The target is the lichenan-specific phosphotransferase enzyme IIB component from Bacillota.

Target sequence: MIKIMLACSAGMSTSLLVTKMQEAAKEKGVECEIWAISEVNLQSEIEKCDVLLLGPQVRYILSKAKDLAAPHGIPVEVINMMDYGRCNGKAVLERALELKK

Starting nanobody, numbered sequentially along the chain: QVQLVEYGGGSVQAGGYLRLSCVASGSTFIFFWLGWYRQAPGKERELVASILSDGSSDYADSVKGRFTISRDNAKNTVYLQMNSLKPEDTAVYYCAAIAEDDAEYKYWGQGTQVTVSS

The two are predicted to dock like this:
């Protein structure tokens, strides 16, 4: 079971992207837990995931997020803005799985 | 009420250029994400360019190096400069926007026709 956490701004919802990622995981036969949080909760939630993806709106926290994730060996990456705009859950999921390898 | 209106479509010969604009009205918010889609007859609508509020932009491989997206936040306008046009660029072009306060909802324009003849 791979645990993938998305962080976004407090005023944004990513529930559709999460849903599409979950659909892609079922199609690939991969057991994943996928959820989103507000970036303001990142420090308290970071230990719960294996991979952290940042929404493009919060890209400015990438360095801080990597610092928080480093003690736990958690890879961090900003979601590609074209995949975000397309709501391409398959591409976003595939990238997250690559990062965990 | 937010409305997006595209301008600048038309007919050109292959190798030509066009500049599209999309004006947003009915909102004082700066859109976090703006994009240009196109839909050719019998094809799915595809995202060709997108731009974030900080000016960061990216493109589909099919248009990289030929198209440039830009925005003027003071005018609530997004532009698409299309150079080196090809017949396969023929499509209805739509602008789309995502507001900072509702990432699940995408606003759409009504579209503008671009026709590139050989």
């Amino acid at each position: 079971m791979i645990k993938i956490m998305l962080a976004c701004s407090a005023g944004m919802s990513t529930s559709l992207l999460v849903t599409k990622m979950q659909e892609a995981a079922k199609e690939k036969g991969v057991e994943c837990e996928i959820w989103a949080i507000s970036e303001v909760n990142l420090q308290s939630e970071i230990e719960k995931c294996d991979v952290l993806l940042l929404g493009p709106q919060v890209r400015y926290i990438l360095s801080k997020a990597k610092d928080l994730a480093a003690p736990h060996g958690i890879p961090v990456e900003v979601i590609n803005m074209m995949d975000y705009g397309r709501c391409n859950g398959k591409a976003v999921l595939e990238r997250a799985l690559e990062l965990k390898k | 009420q937010v409305q997006l209106v595209e301008y600048g479509g038309g007919s050109v010969q292959a190798g030509g250029y066009l500049r599209l604009s999309c004006v947003a009205s009915g909102s004082t918010f700066i859109f976090f994400w703006l994009g240009w889609y196109r839909q050719a007859p019998g094809k799915e609508r595809e995202l060709v360019a997108s731009i974030l509020s900080d000016g960061s932009s990216d493109y589909a491989d099919s248009v990289k190096g030929r198209f440039t997206i830009s925005r003027d936040n003071a005018k609530n306008t997004v532009y698409l400069q299309m150079n080196s046009l090809k017949p396969e660029d023929t499509a209805v072009y739509y602008c789309a926007a995502i507001a900072e306060d509702d990432a699940e909802y995408k606003y759409w324009g009504q579209g503008t026709q671009v026709t590139v003849s050989s």

All structures and binding outcomes here are computed predictions, not experimental measurements.

## Variant 1: position 104

With aspartate in place of Glu104 in CDR3, the nanobody is predicted to bind better. The shorter acid keeps the hydrogen bonds to target Ser13 and Ser15, moves its backbone hydrogen bond from Ser15 to Leu16, and adds packing against Thr14 and Leu16. Binder Ala103 gains a backbone hydrogen bond with Ser13, suggesting that the loop settles closer. This variant becomes the incumbent, the best design so far.

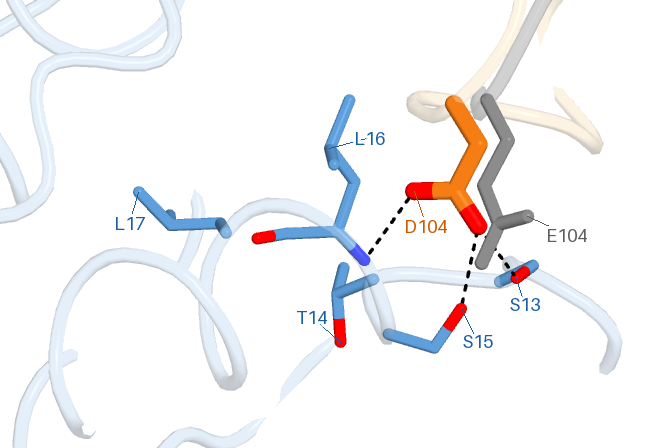
Aspartate (orange) in place of Glu104 (gray), with target residues Ser13 to Leu17 (blue). Each close-up shows one of several predicted models, with close polar atoms joined by dashes; the discussion ignores those that don't recur across predictions.

## Variant 2: positions 52, 57 and 58

Phenylalanine in place of Leu52, histidine in place of Ser57 and arginine in place of Asp58 greatly reduce predicted binding. No reliable complex emerges. In the incumbent, these CDR2 residues border target Pro56, Met81 and Met82, where larger side chains may not fit.

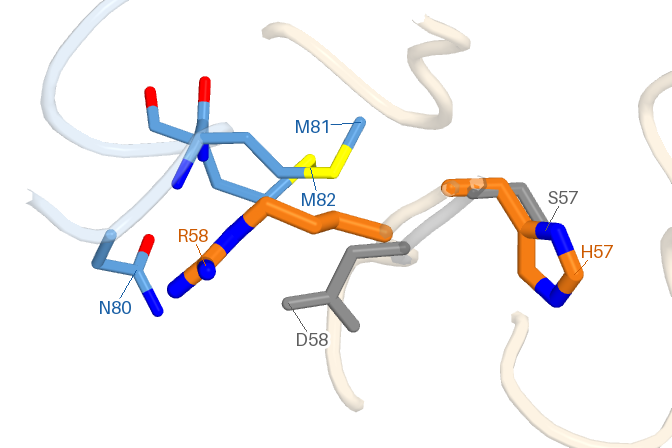
Arg58 and His57, overlaid on the incumbent's pose, near target Asn80, Met81 and Met82.

## Variant 3: position 33

Phenylalanine in place of Trp33 in CDR1 leaves predicted binding essentially unchanged. Both rings rest against target Gly85, whose lack of a side chain lets a flat group approach closely. Trp33 is retained.

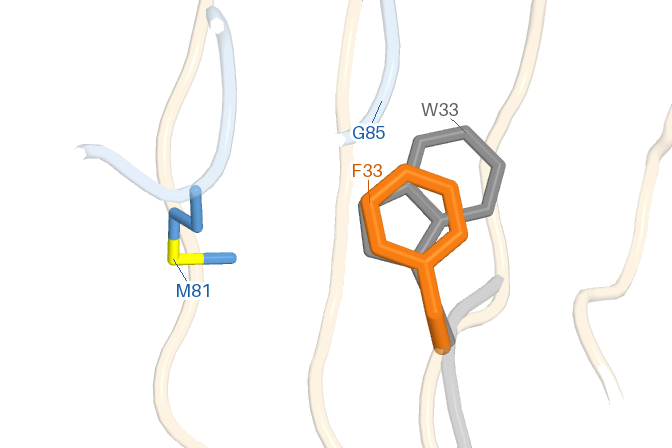
Phenylalanine in place of Trp33, beside target Met81 and Gly85.

## Variant 4: positions 57, 59 and 101

A variant with leucine in place of Ser57, lysine in place of Tyr59 and glutamate in place of Asp101 is predicted to bind far worse. It cannot be placed reliably on the target. The original residues only graze target Met81, Met82 and Gly11 to Ser13, so their contacts do not explain the loss.

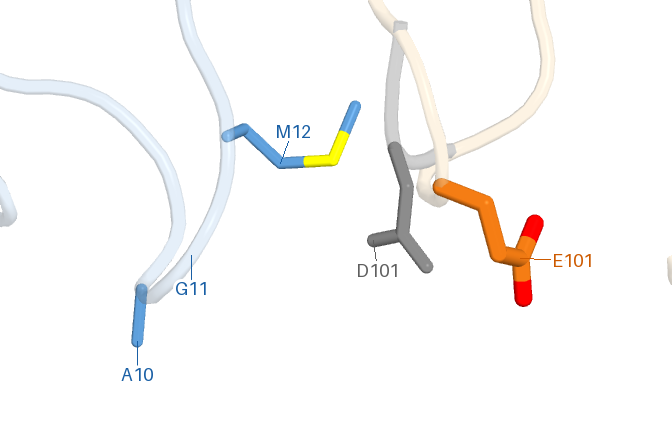
Glutamate in place of Asp101, near target Ala10, Gly11 and Met12.

## Variant 5: positions 53, 56 and 102

With aspartate in place of both Ser53 and Ser56, and leucine in place of Asp102, predicted binding is greatly improved. Position 53, previously without a stable contact, forms a salt bridge with target Arg59, and Asp56 lies against Met81. Whereas Asp102 merely skimmed target Met12 and Ser13, Leu102 nestles against Cys8, Ser15 and Leu17, and its backbone hydrogen-bonds to Tyr84. This largely nonpolar patch plausibly suits leucine better than an acid.

Binder Ile98 and Lys106 gain packing against target Tyr84 and Gly85, respectively, while Ala103 and Asp104 lose their hydrogen bonds to Ser13. The gain cannot be assigned to any one replacement, and all three pass into the new incumbent.

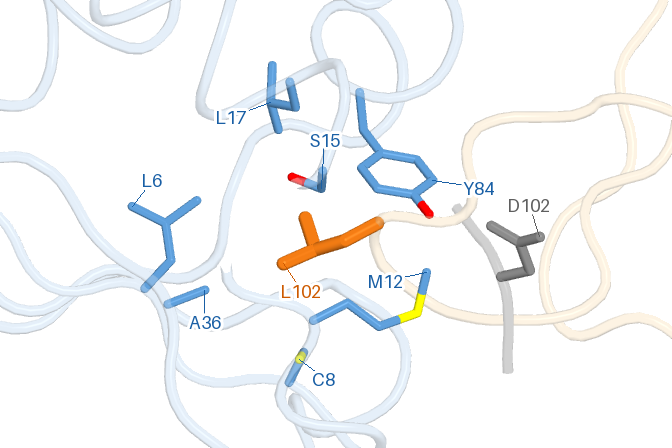
Leucine in place of Asp102, with the earlier binder overlaid on the new pose, among target Cys8, Ser15, Leu17 and Tyr84.

## Variant 6: positions 57, 101 and 102

Valine in place of Ser57, tryptophan in place of Asp101 and phenylalanine in place of Leu102 sharply reduce predicted binding. Trp101 takes over target Cys8 and Leu17 but lacks the aspartate's hydrogen bonds to Gln57, and Phe102 has no lasting contact. Filling the patch from the neighboring position apparently does not compensate. Val57 remains peripheral.

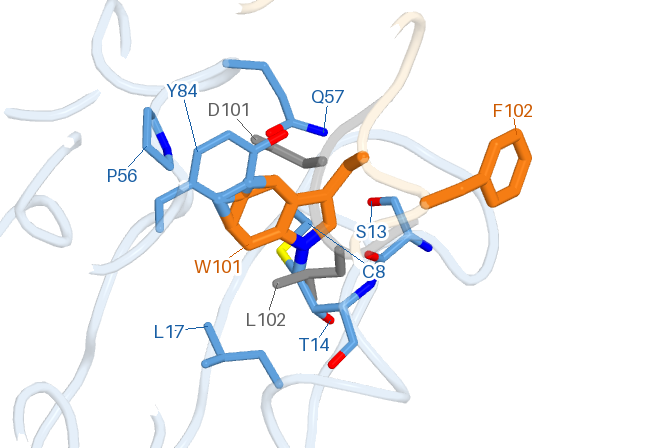
Trp101 and Phe102 with target Cys8, Leu17, Gln57 and Tyr84.

## Variant 7: positions 52, 59 and 100

Given phenylalanine in place of both Leu52 and Tyr59, and glutamine in place of Glu100, the nanobody is predicted to bind much worse. Phe52 exchanges contact with target Arg59 for Tyr84, and binder Trp33 loses the incumbent's hydrogen bond to the target Met81 backbone. Contacts at binder positions 59 and 100 persist, so crowding by Phe52 is a possible cause.

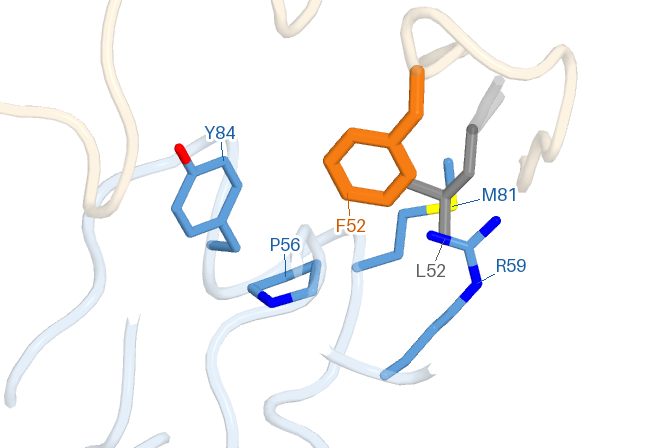
Phenylalanine in place of Leu52, among target Pro56, Arg59, Met81 and Tyr84.

## Variant 8: positions 50, 51 and 59

With glycine in place of Ser50, valine in place of Ile51 and arginine in place of Tyr59, predicted binding is reduced. Old and new residues alike only brush target Met81 or Met82, so the contacts offer no explanation.

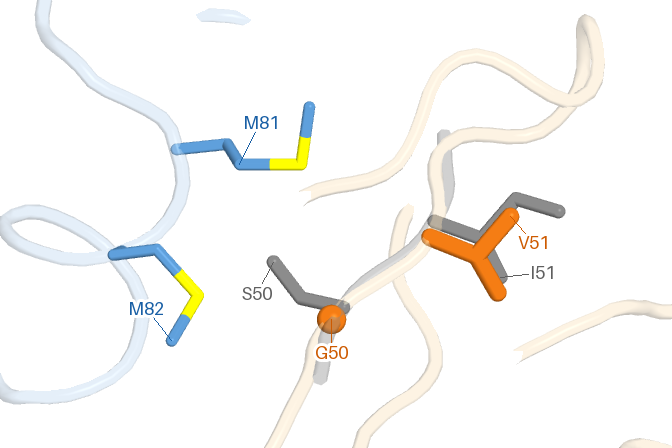
Gly50 and Val51 near target Met81 and Met82.

## Variant 9: positions 32, 50 and 51

Arginine in place of Phe32, valine in place of Ser50 and phenylalanine in place of Ile51 give a variant predicted to bind far worse. Arg32 keeps target Gln57 but loses Pro56 and Tyr84, rings that probably favor an aromatic partner. Val50 reaches Met81, while Phe51 makes no stable contact. Binder Asp53 loses its salt bridge and Trp33 its hydrogen bond.

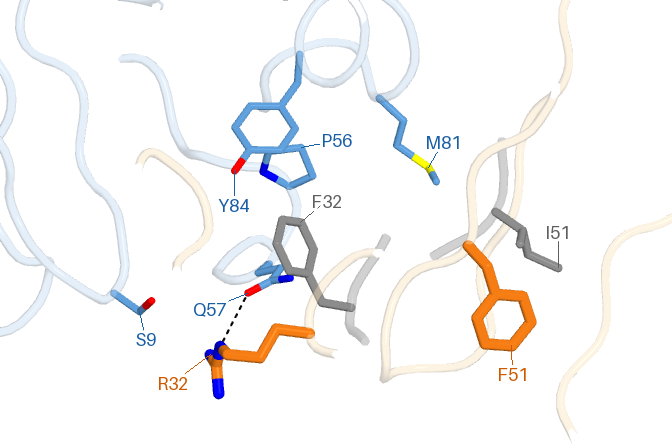
Arg32 and Phe51 with target Pro56, Gln57, Met81 and Tyr84.

## Variant 10: positions 50, 102 and 104

Histidine in place of Ser50, phenylalanine in place of Leu102 and serine in place of Asp104 strongly reduce predicted binding. The complex has no dependable arrangement. The replacements remove the leucine at target Cys8 and Leu17 and the acid bonded to the Leu16 backbone, and either loss could unsettle CDR3.

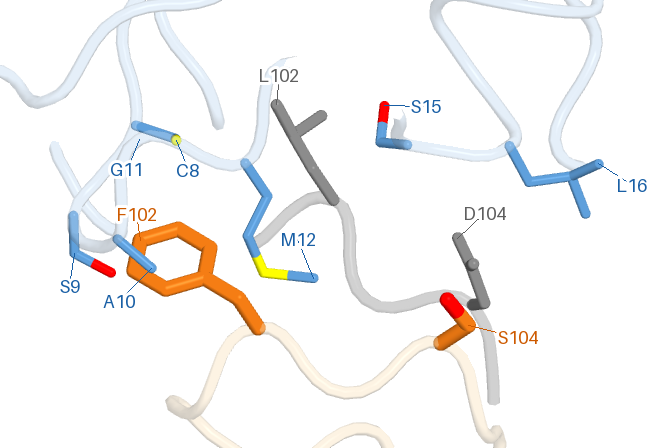
Phe102 and Ser104, overlaid on the incumbent's pose, near target Cys8, Met12, Ser15 and Leu16.

## Variant 11: positions 98, 101 and 102

With arginine in place of Ile98, proline in place of Asp101 and valine in place of Leu102, predicted binding is greatly reduced. The binder's placement becomes uncertain. Arginine puts charge where isoleucine met target Tyr84, proline lacks aspartate's hydrogen-bonding groups for Gln57, and valine may be too short for the Cys8 patch.

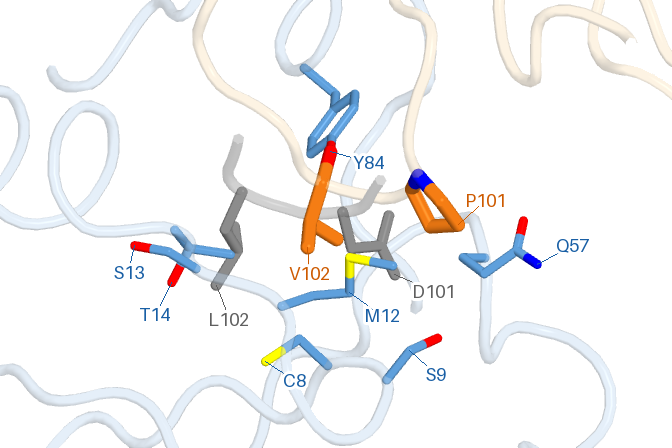
Pro101 and Val102 with target Cys8, Met12, Gln57 and Tyr84.

## Variant 12: position 103

With serine in place of Ala103, predicted binding is about the same. Alanine sits at the fringe of target Met12 and Tyr84, and serine only grazes Tyr84, so the hydroxyl seems to add little. Ala103 stays.

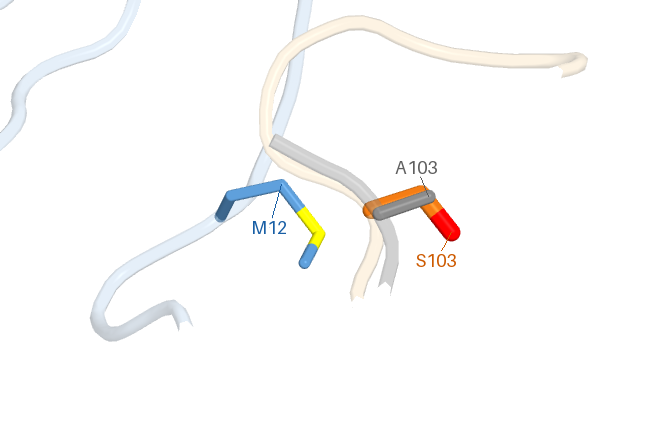
Serine in place of Ala103, near target Met12.

## Variant 13: positions 56, 101 and 103

Tyrosine in place of Asp56, glutamate in place of Asp101 and proline in place of Ala103 markedly reduce predicted binding. Tyr56 adds contact with target Arg59, and Pro103 meets Met12 and Ser13, but Glu101 loses Gly55 and Gln57 altogether. Binder Phe32 also leaves target Pro56, suggesting that the interface shifts beyond the replaced residues.

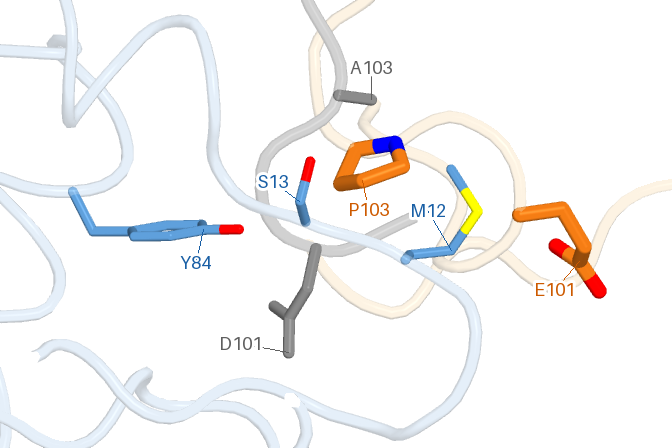
Glu101 and Pro103, with the incumbent overlaid on the new pose, near target Met12, Ser13 and Tyr84.

## Variant 14: positions 32, 53 and 57

The nanobody with glutamine in place of both Phe32 and Ser57, and histidine in place of Asp53, is predicted to bind far worse. Like arginine, glutamine at 32 gives up target Pro56 and Tyr84. His53 lies against target Gln57 and forms no salt bridge; binder Asp56 pairs with Arg59 instead, apparently without making up the loss. Binder position 57 stays marginal.

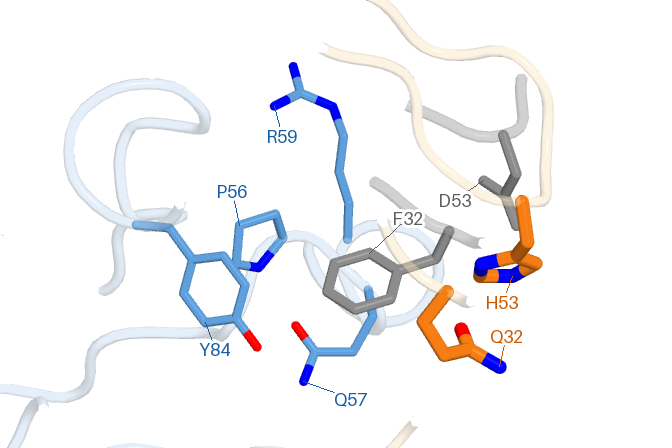
Gln32 and His53 with target Pro56, Gln57, Arg59 and Tyr84.

## Variant 15: position 58

Arginine in place of Asp58 greatly reduces predicted binding. No credible complex is obtained. The aspartate fits against target Met81 and Met82, where a long, positive side chain may cause crowding or be repelled by nearby Arg59. This replacement alone could account for variant 2.

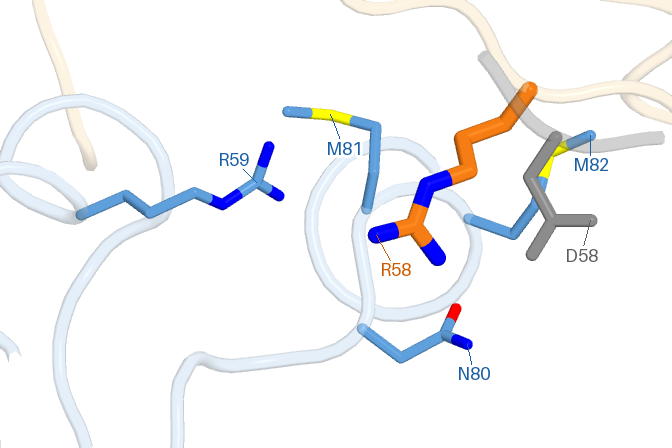
Arginine in place of Asp58, near target Arg59, Asn80, Met81 and Met82.

## Variant 16: positions 50, 52 and 104

With isoleucine in place of Ser50, glutamine in place of Leu52 and asparagine in place of Asp104, predicted binding is much reduced. Ile50 gains packing on target Met81, but Gln52 loses Arg59 and the uncharged Asn104 no longer bonds to the Leu16 backbone. Binder Phe32 also parts from target Pro56 and Tyr84.

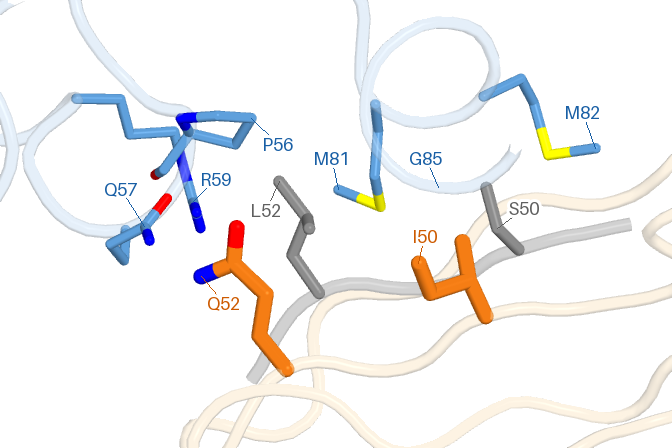
Gln52 and Ile50 with target Pro56, Arg59, Met81 and Met82.

## Variant 17: positions 50, 52 and 100

Glycine in place of Ser50, isoleucine in place of Leu52 and threonine in place of Glu100 yield a design predicted to bind far worse. Ile52, branched nearer its backbone, misses target Pro56, and binder Trp33 loses its hydrogen bond to Met81. Gly50 remains peripheral and Thr100 keeps the backbone bond to target Tyr84, hinting that shape at 52 matters.

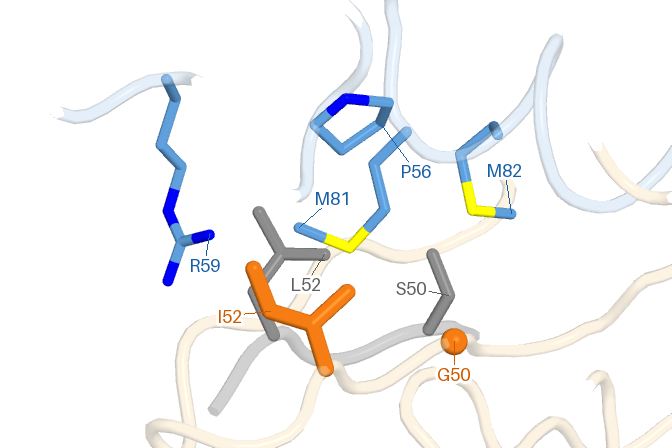
Ile52 and Gly50 with target Pro56, Arg59, Met81 and Met82.

## Variant 18: positions 100, 101 and 106

With leucine in place of Glu100, serine in place of Asp101 and arginine in place of Lys106, the nanobody is predicted to bind worse. Leu100 touches target Gln57 but loses the backbone bond to Tyr84, while Ser101 gives up the hydrogen bonds to Gln57. Arg106 still bonds to the target Gly85 backbone, though without lysine's packing.

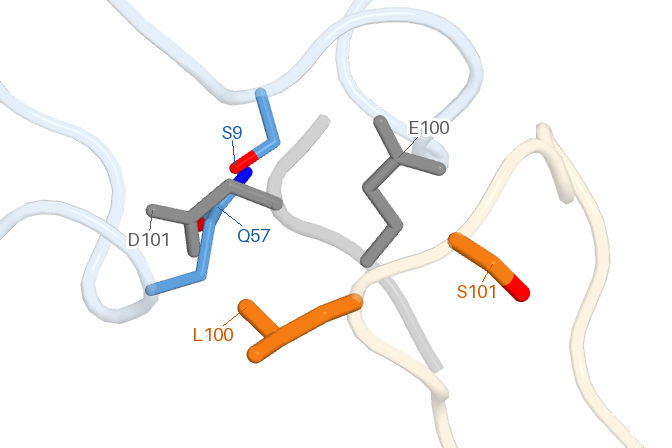
Ser101 and Leu100, with the incumbent overlaid on the new pose, near target Ser9 and Gln57.

## Final design and target preferences

Variant 5 is the best overall and is predicted to bind far better than the starting nanobody. It carries Asp53, Asp56, Leu102 and Asp104.

Final sequence: QVQLVEYGGGSVQAGGYLRLSCVASGSTFIFFWLGWYRQAPGKERELVASILDDGDSDYADSVKGRFTISRDNAKNTVYLQMNSLKPEDTAVYYCAAIAEDLADYKYWGQGTQVTVSS

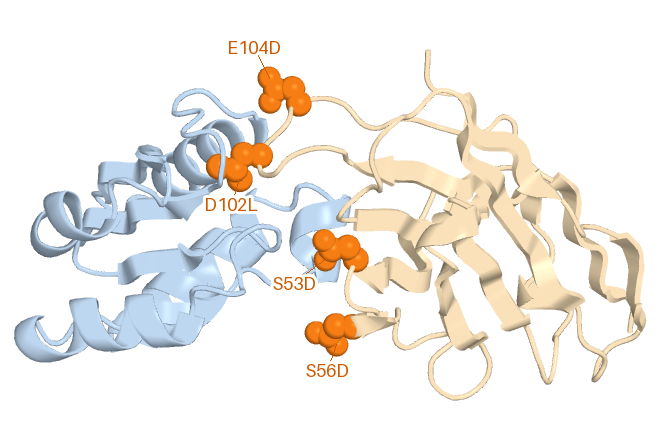
The final complex, with the target pale blue, the binder pale orange and side chains that differ from the start as orange spheres.

The predictions favor nonpolar packing flanked by short acids. Leucine at binder position 102 covers target Cys8 and Leu17, phenylalanine at 32 spans Pro56 and Tyr84, and leucine at 52 bridges Pro56, Arg59 and Met81. Aspartates at 53 and 54 pair with target Arg59, those at 56 and 58 lie against Met81, and those at 101 and 104 hydrogen-bond to Gln57 and the Leu16 backbone, respectively. Binder Trp33, Tyr37, Leu47 and Lys106 surround target Gly85.

The clearest replacement to avoid is arginine at 58. Polar residues at 32 and departures from Leu52, Asp101 or Leu102 also appear disfavored, although they occur only alongside other replacements, and added contacts do not by themselves improve predicted binding.